# An antibody Fv against DNA-directed RNA polymerase subunit alpha

How does an antibody grip a surface where greasy side chains lie right among charges of both signs? That was the problem posed by this site on DNA-directed RNA polymerase subunit alpha. Covering nonpolar groups generally helps, but covering a charge means stripping away its water, and something has to repay that cost. The structures here were computed, and every effect on binding came from a prediction, not from an experiment at the bench.

Target sequence: MMFAEVEMKLAQYAQWAGNPLRPLNFPGRSIYARAIPDTIDEDALPALSDEEARAVGNALLALKQHQPQSHRAIEARFFFRMADDEIGRRCGLGTRKRVHEIRQRGYAFLQGRLSV

Starting Fv: VH: QVQLQESGPGLVKPSETLSLTCTVSGGSISSSLYSWGWIRQPPGKGLEWIGSIYSSGSTKYNPSLKSRVTISVDTSKNQFSLKMNSMTAADTAVYYCARSEWKYDDDSGQFITVGFNYWGQGTLVTVSS VL: QSALTQPPSVSGAPGQRVAISCTGSSANIGGGNSVHWYQQLPRTAPKLLIYGRSNRASGVPDRFSGSQSGTSASLVITGLQPEDEADYFCQSYDSSLKAKVFGTGTKVTVL

Co-folded model of the target and the binder:
Amino acid sequence: MMFAEVEMKLAQYAQWAGNPLRPLNFPGRSIYARAIPDTIDEDALPALSDEEARAVGNALLALKQHQPQSHRAIEARFFFRMADDEIGRRCGLGTRKRVHEIRQRGYAFLQGRLSV
Amino acid sequence: QVQLQESGPGLVKPSETLSLTCTVSGGSISSSLYSWGWIRQPPGKGLEWIGSIYSSGSTKYNPSLKSRVTISVDTSKNQFSLKMNSMTAADTAVYYCARSEWKYDDDSGQFITVGFNYWGQGTLVTVSS
Amino acid sequence: QSALTQPPSVSGAPGQRVAISCTGSSANIGGGNSVHWYQQLPRTAPKLLIYGRSNRASGVPDRFSGSQSGTSASLVITGLQPEDEADYFCQSYDSSLKAKVFGTGTKVTVL
């Protein structure tokens, strides 16, 4: 709720990364494209521009460097669509509540870099 | 409490351009969580989606109307607008502005569309010679 | 031709159950697109009742429920009340028309 705009950007980025027409050489993006199911629902989120997607991708790279646990939890949540209890088990990040807290710290980092 | 209000002329001559404005109060038009739409309803008939505008400035239009429709936003006035060229009698309708929303469902990790959850009161536009 | 077809009218006595169908195709409901439902009282704007298949909008009584399966959706009103007399519209997205589409509308009459 506090980070709804960041969550929106992350969801939009996951959708953008799943587009098979995108360049394969974007940093850290090609592996995510294979993990996201294809959808054609018009009620899908509005597409990011290439400029906006680059900004989100760069923020995610910075997150990975500075807060690797938060990056892993956010990656699992948005690109692999895991629930927090599953993330805790599979990524070794503890309880559902702990995973939620780890994601919130990552959202705060991303909010600062995306100016949202 | 978000409120939407349509304004513009109630009478338009055939072949002229309709121009309507929706003024948004109680909330900002700039959020990426919302989209802003125009829907019309001919008297005694059903609803037709005209088009929508997103916070990015991008637009989506009903292809049946796309050639003569423009939707725009003025963030300084917290307004969005509809322009429809080449009006005919078939365009006589009540015109509504509305807000659509995406909500993040934390349990599923997905955004869920809400549809048009806030509407203006509507304004009747009559096309008459 | 309407992409989403509804019966023109349904009726029921107070306290009864009525159901409103919304029949689509593989291009809309059958393609996995959610269905929203709106209530329109006379000379008023539509009001959202149900979104995303079965979620009730804020302030909507639990006697309103929605579902969808295959190429169709349904709005059910239980415990019908006089204030439920209105027009009801379903709404989805149609990938063939590349447009948001509304159903033909159903007038609910309370006897």

HC and LC mark the antibody's heavy and light chains, each numbered sequentially, and residues without a chain label belong to the target.

At the start, HC S31, HC S32 and HC L33 in CDR-H1 met the helix carrying A4, E5 and M8. In CDR-H3, HC W102 lay against M8, L45 and P46, HC Y104 and HC F111 covered neighbouring side chains, and HC D106 formed salt bridges with R77 and R103. Each mutant was made from, and compared with, the best design so far, the incumbent.

1. HC G109L, in CDR-H3, made predicted binding stronger. The glycine had only grazed R77, whereas the leucine rested against R81, M82 and A83, plausibly burying surface that a residue with no side chain could not reach. The antibody also resettled: the HC S108 backbone gained a hydrogen bond to R81, while HC S32 lost its bond to E5. This mutant became the incumbent.

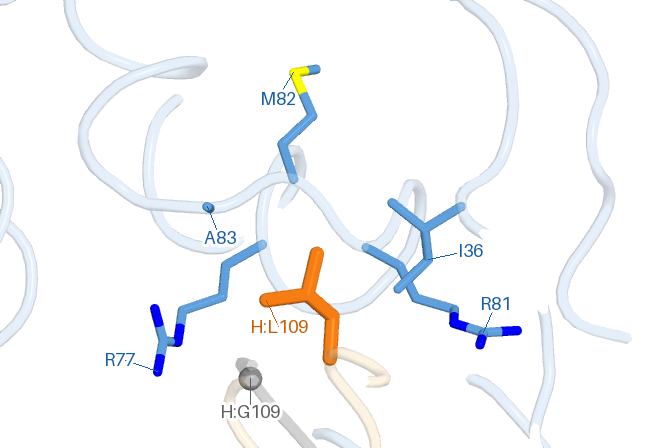
HC G109L near the target's R77, R81, M82 and A83, with the old side chain in gray, the new one in orange and target residues in blue. Each close-up shows one of several predicted models, with close polar atoms joined by dashes; some don't hold up in repeat predictions, and the text doesn't count them.

2. With HC S56N + HC L109P, predicted binding became far stronger. In CDR-H2, the serine had made no lasting contact, but the asparagine leaned on P46 and hydrogen-bonded to the backbone of A47. The proline gave up M82 and A83 and lay against R77 and R81. Hydrogen bonds from HC S32 to E5 and from HC Y104 to R77 were also gained. This mutant alone could not divide the credit, and both swaps were carried forward in the new incumbent.

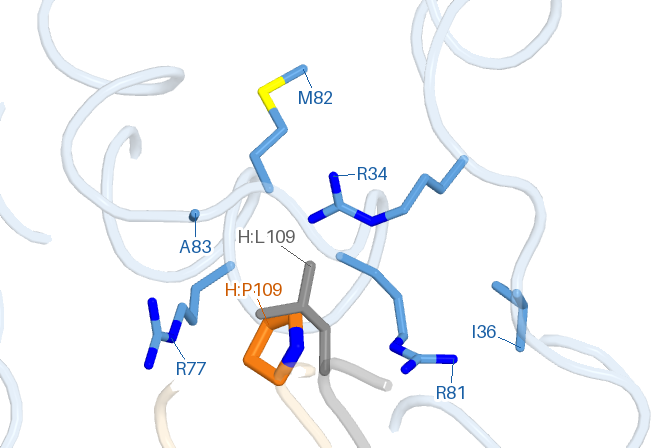
HC L109P with the target's R77, R81, M82 and A83.

3. HC P109L, a reversal of one of those swaps, weakened predicted binding. Leucine returned to R81, M82 and A83, but HC Y104 lost contact with E7 and HC D106 lost its backbone hydrogen bond to R77. So proline had made its own contribution. Its ring restricts the backbone, and probably held CDR-H3 in a shape that suited those neighbours.

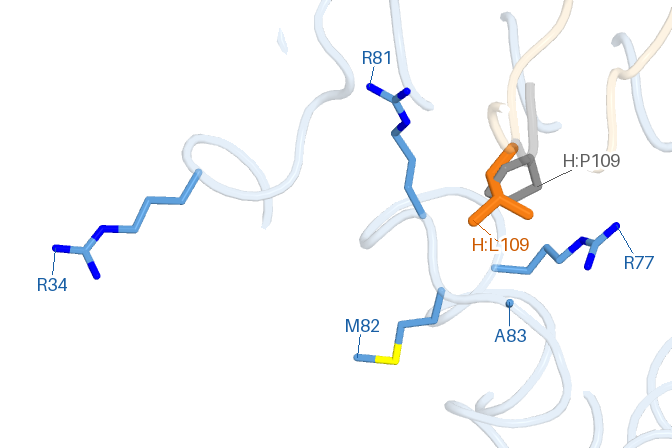
HC P109L beside the target's R77, R81, M82 and A83.

4. Predicted binding was weaker for HC S108R. This CDR-H3 serine had merely brushed R81, and the arginine found a salt bridge with D38. Meanwhile HC D106 moved away from the like charge of D84 but lost its bridge to R103. The new ion pair apparently did not make up for the disturbance.

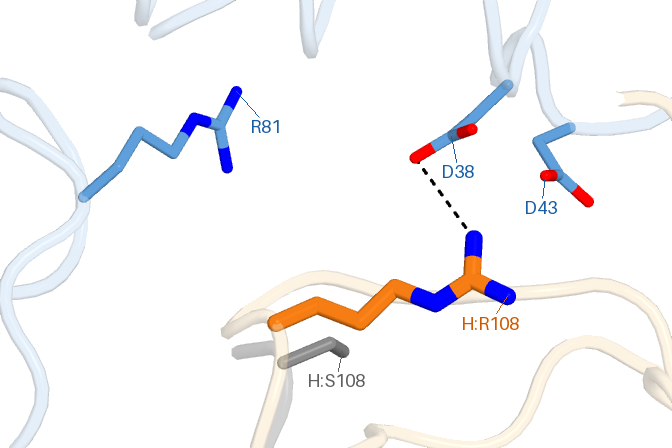
HC S108R with the target's D38, D43 and R81.

5. HC S108R + HC Q110R also gave weaker predicted binding. This time HC R108 only skimmed R81. HC Q110 had lain against R81 and hydrogen-bonded to it; its replacement gained a salt bridge with D43, but lost that hydrogen bond and put a positive charge next to R81. Repulsion may have contributed, although HC S108R had already been unfavorable by itself.

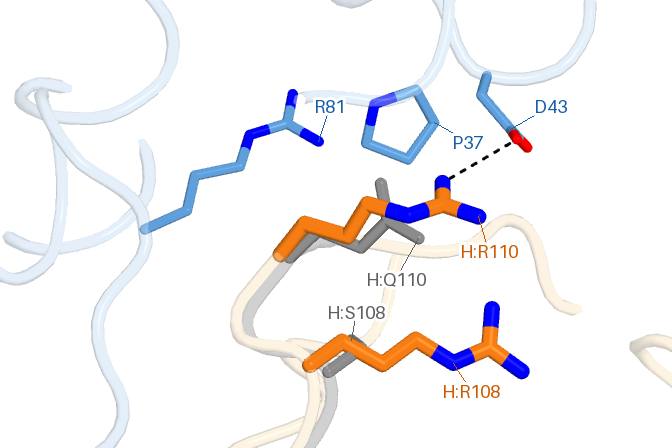
HC S108R + HC Q110R near the target's P37, D43 and R81.

6. The pair HC S55V + HC F111S left predicted binding weaker. The valine, in CDR-H2, lost the serine's faint touch on P46. The phenylalanine had covered E7, M8 and A11, whereas HC S111 hydrogen-bonded to D38 and met I40. The antibody repositioned, and HC S31 and HC S32 both let go of E5. Removing a large ring from the helix face was the likelier cause, but neither swap was tested alone.

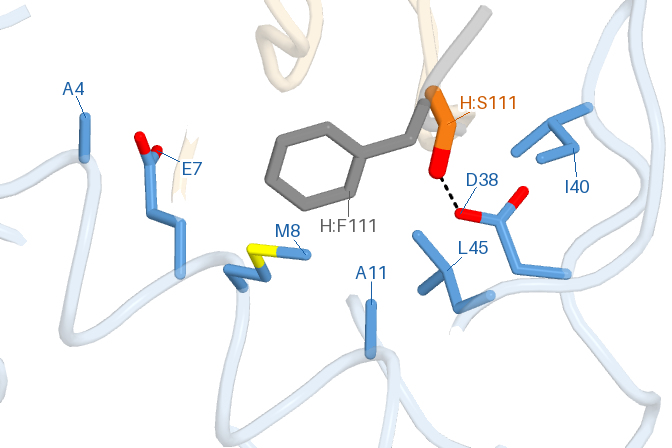
HC F111S among the target's E7, M8, A11, D38 and I40.

7. For HC S108R + LC N33Q, predicted binding again came out weaker. In CDR-L1, the longer glutamine reached I40, where asparagine had scarcely met E42. HC R108 found no firm partner, and the bridge from HC D106 to R103 disappeared. Whatever the glutamine offered, it did not rescue the mutant.

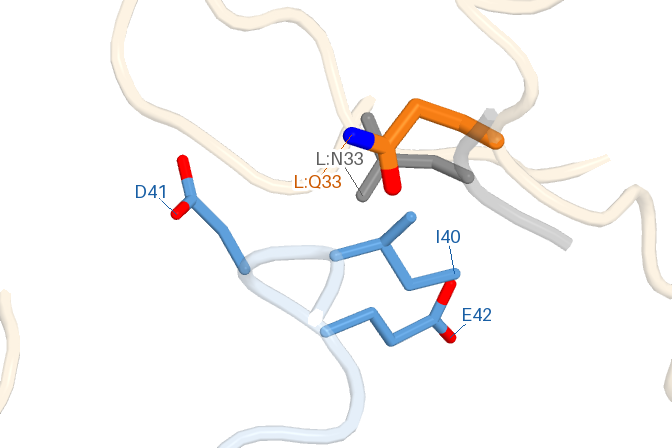
LC N33Q next to the target's I40, D41 and E42.

8. HC Y104R + HC P109A made predicted binding far weaker. The tyrosine had spanned E7, R77 and F78 and hydrogen-bonded to R77; arginine kept only E7, now through a salt bridge. The alanine touched R77 and F78 instead of R77 and R81. The complex rearranged, costing HC N56 its hold on P46 and A47, and HC D106 its bridge to R77. Losing the aromatic ring and freeing the loop could both have mattered.

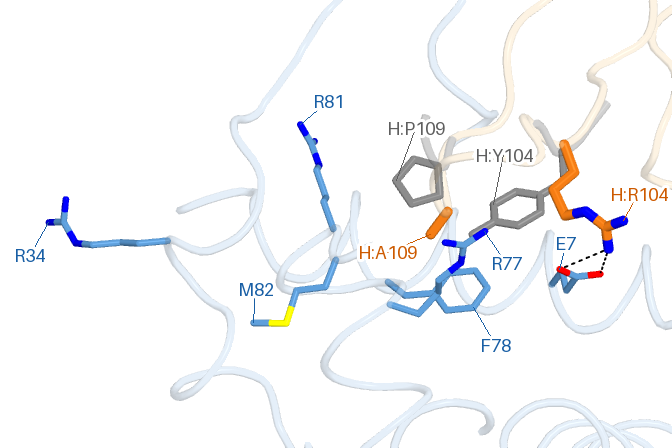
HC Y104R + HC P109A with the target's E7, R77, F78 and R81.

9. Far weaker predicted binding followed HC S32G + HC L33I, in CDR-H1. Glycine still hydrogen-bonded to E5, using its backbone. Isoleucine kept A4 and M8 but lost the leucine's contact with E5, and farther away HC D106 parted from R103. Either swap could have been responsible.

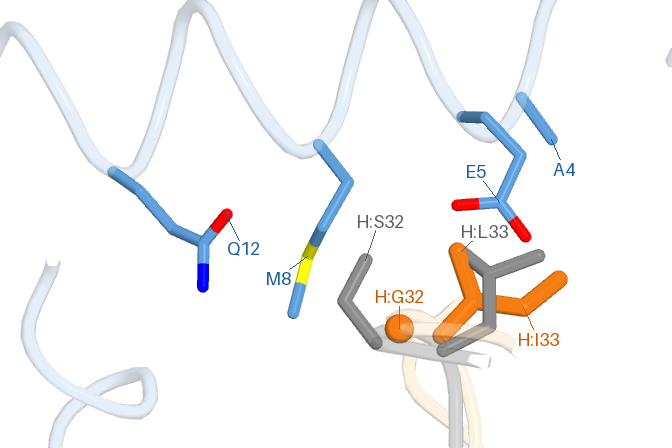
HC S32G + HC L33I against the target's A4, E5, M8 and Q12.

10. HC L33I alone also left predicted binding far weaker, so the glycine was not needed for the drop. The same contacts with E5 and R103 were lost. Isoleucine is as greasy as leucine but branches closer to the backbone, which suggested that this helix was selective about shape. The contacts did not fully explain so large an effect.

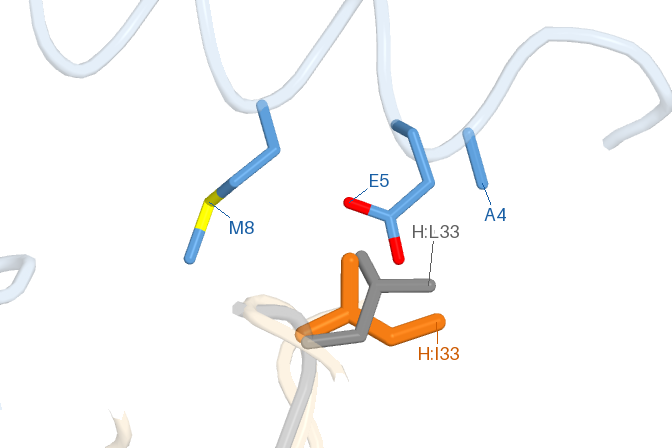
HC L33I against the target's A4, E5 and M8.

11. LC Y93N, in CDR-L3, left predicted binding about the same. The tyrosine had rested on D41 and E42 and hydrogen-bonded to D41, while the asparagine lay against I40 and E42. Neither the ring nor that bond seemed essential. The incumbent stayed, with its tyrosine.

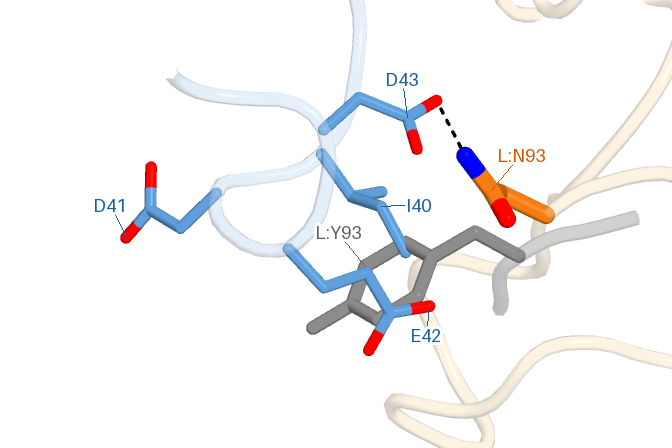
LC Y93N beside the target's I40, D41, E42 and D43.

12. With HC S55W + HC I112H, predicted binding was far weaker. Tryptophan reached M8 and P46, where serine had hardly made contact, and histidine hydrogen-bonded to D43 from a previously idle CDR-H3 position. But HC N56 and HC W102 both lost P46. The new ring may have crowded out better-placed residues, though the histidine's part could not be separated.

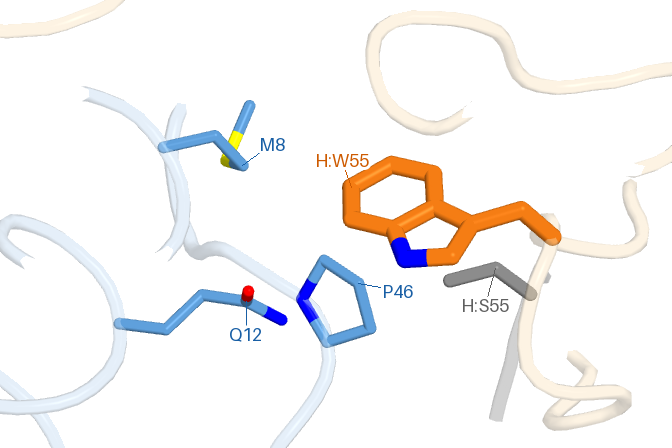
HC S55W near the target's M8, Q12 and P46.

13. HC P109L + LC K100S weakened predicted binding. Leucine again lay on R81, M82 and A83, and again HC Y104 lost E7 and HC D106 lost its backbone bond to R77. The CDR-L3 lysine had been only marginally in contact with E42, and serine had no stable partner. The result resembled HC P109L alone, leaving no clear role for the LC swap.

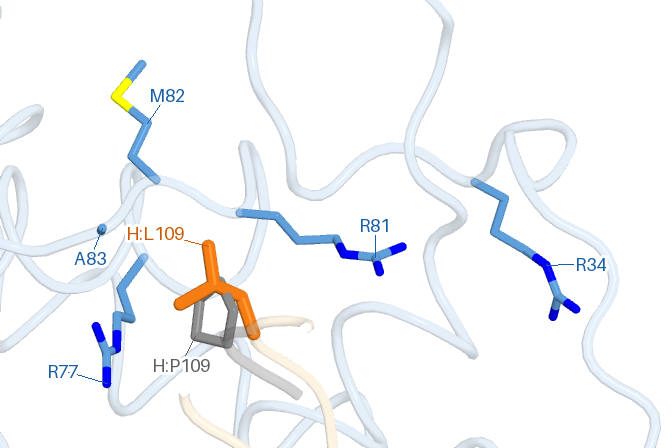
HC P109L with the target's R77, R81, M82 and A83.

14. HC W102R + HC D106S produced far weaker predicted binding. Arginine kept the tryptophan's contacts with M8 and L45 and hydrogen-bonded to the backbones of E42 and A44, but abandoned P46. Serine lost the aspartate's bridges to R77 and R103, and HC N56 came away from P46 and A47. A charge on a greasy patch and the missing ion pairs were both plausible causes.

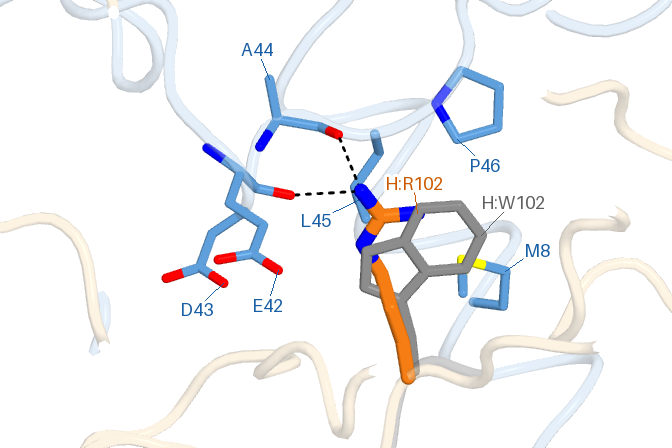
HC W102R among the target's M8, E42, A44, L45 and P46.

The best design overall was mutant 2, which differed from the start by HC S56N + HC G109P. Its predicted binding was far stronger than the starting Fv's, and its interface was modelled with confidence.

Final Fv: VH: QVQLQESGPGLVKPSETLSLTCTVSGGSISSSLYSWGWIRQPPGKGLEWIGSIYSNGSTKYNPSLKSRVTISVDTSKNQFSLKMNSMTAADTAVYYCARSEWKYDDDSPQFITVGFNYWGQGTLVTVSS VL: QSALTQPPSVSGAPGQRVAISCTGSSANIGGGNSVHWYQQLPRTAPKLLIYGRSNRASGVPDRFSGSQSGTSASLVITGLQPEDEADYFCQSYDSSLKAKVFGTGTKVTVL

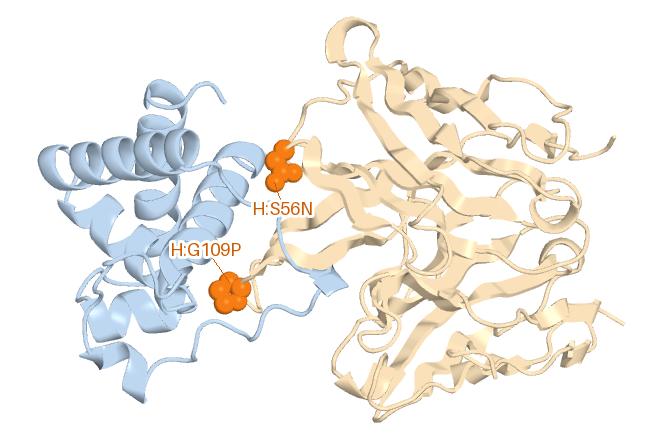
The final complex, with the target in pale blue, the antibody in pale orange and the side chains changed from the start as orange spheres.

So what did this target want? The predictions favored an interface carried mainly by the heavy chain. The clearest preferences were leucine at HC 33, against A4, E5 and M8, and proline at HC 109, beside R77 and R81. They also favored keeping aromatic rings at HC 102, HC 104 and HC 111, over the nonpolar surface around M8, L45 and F78. The favored polar partners were serines at HC 31 and HC 32 for E5, asparagine at HC 56 for the A47 backbone, aspartate at HC 106 for R77 and R103, and glutamine at HC 110 for R81. Those aromatic and polar assignments rested on contacts and paired swaps, so they were less certain. LC 93 accepted either tyrosine or asparagine.

The predictions argued against isoleucine at HC 33 and arginine at HC 108 and, more tentatively, against larger side chains at HC 55. Every mutant that put a new arginine into CDR-H3 had weaker predicted binding, even when it formed a salt bridge, so a new contact had to be weighed against whatever it displaced.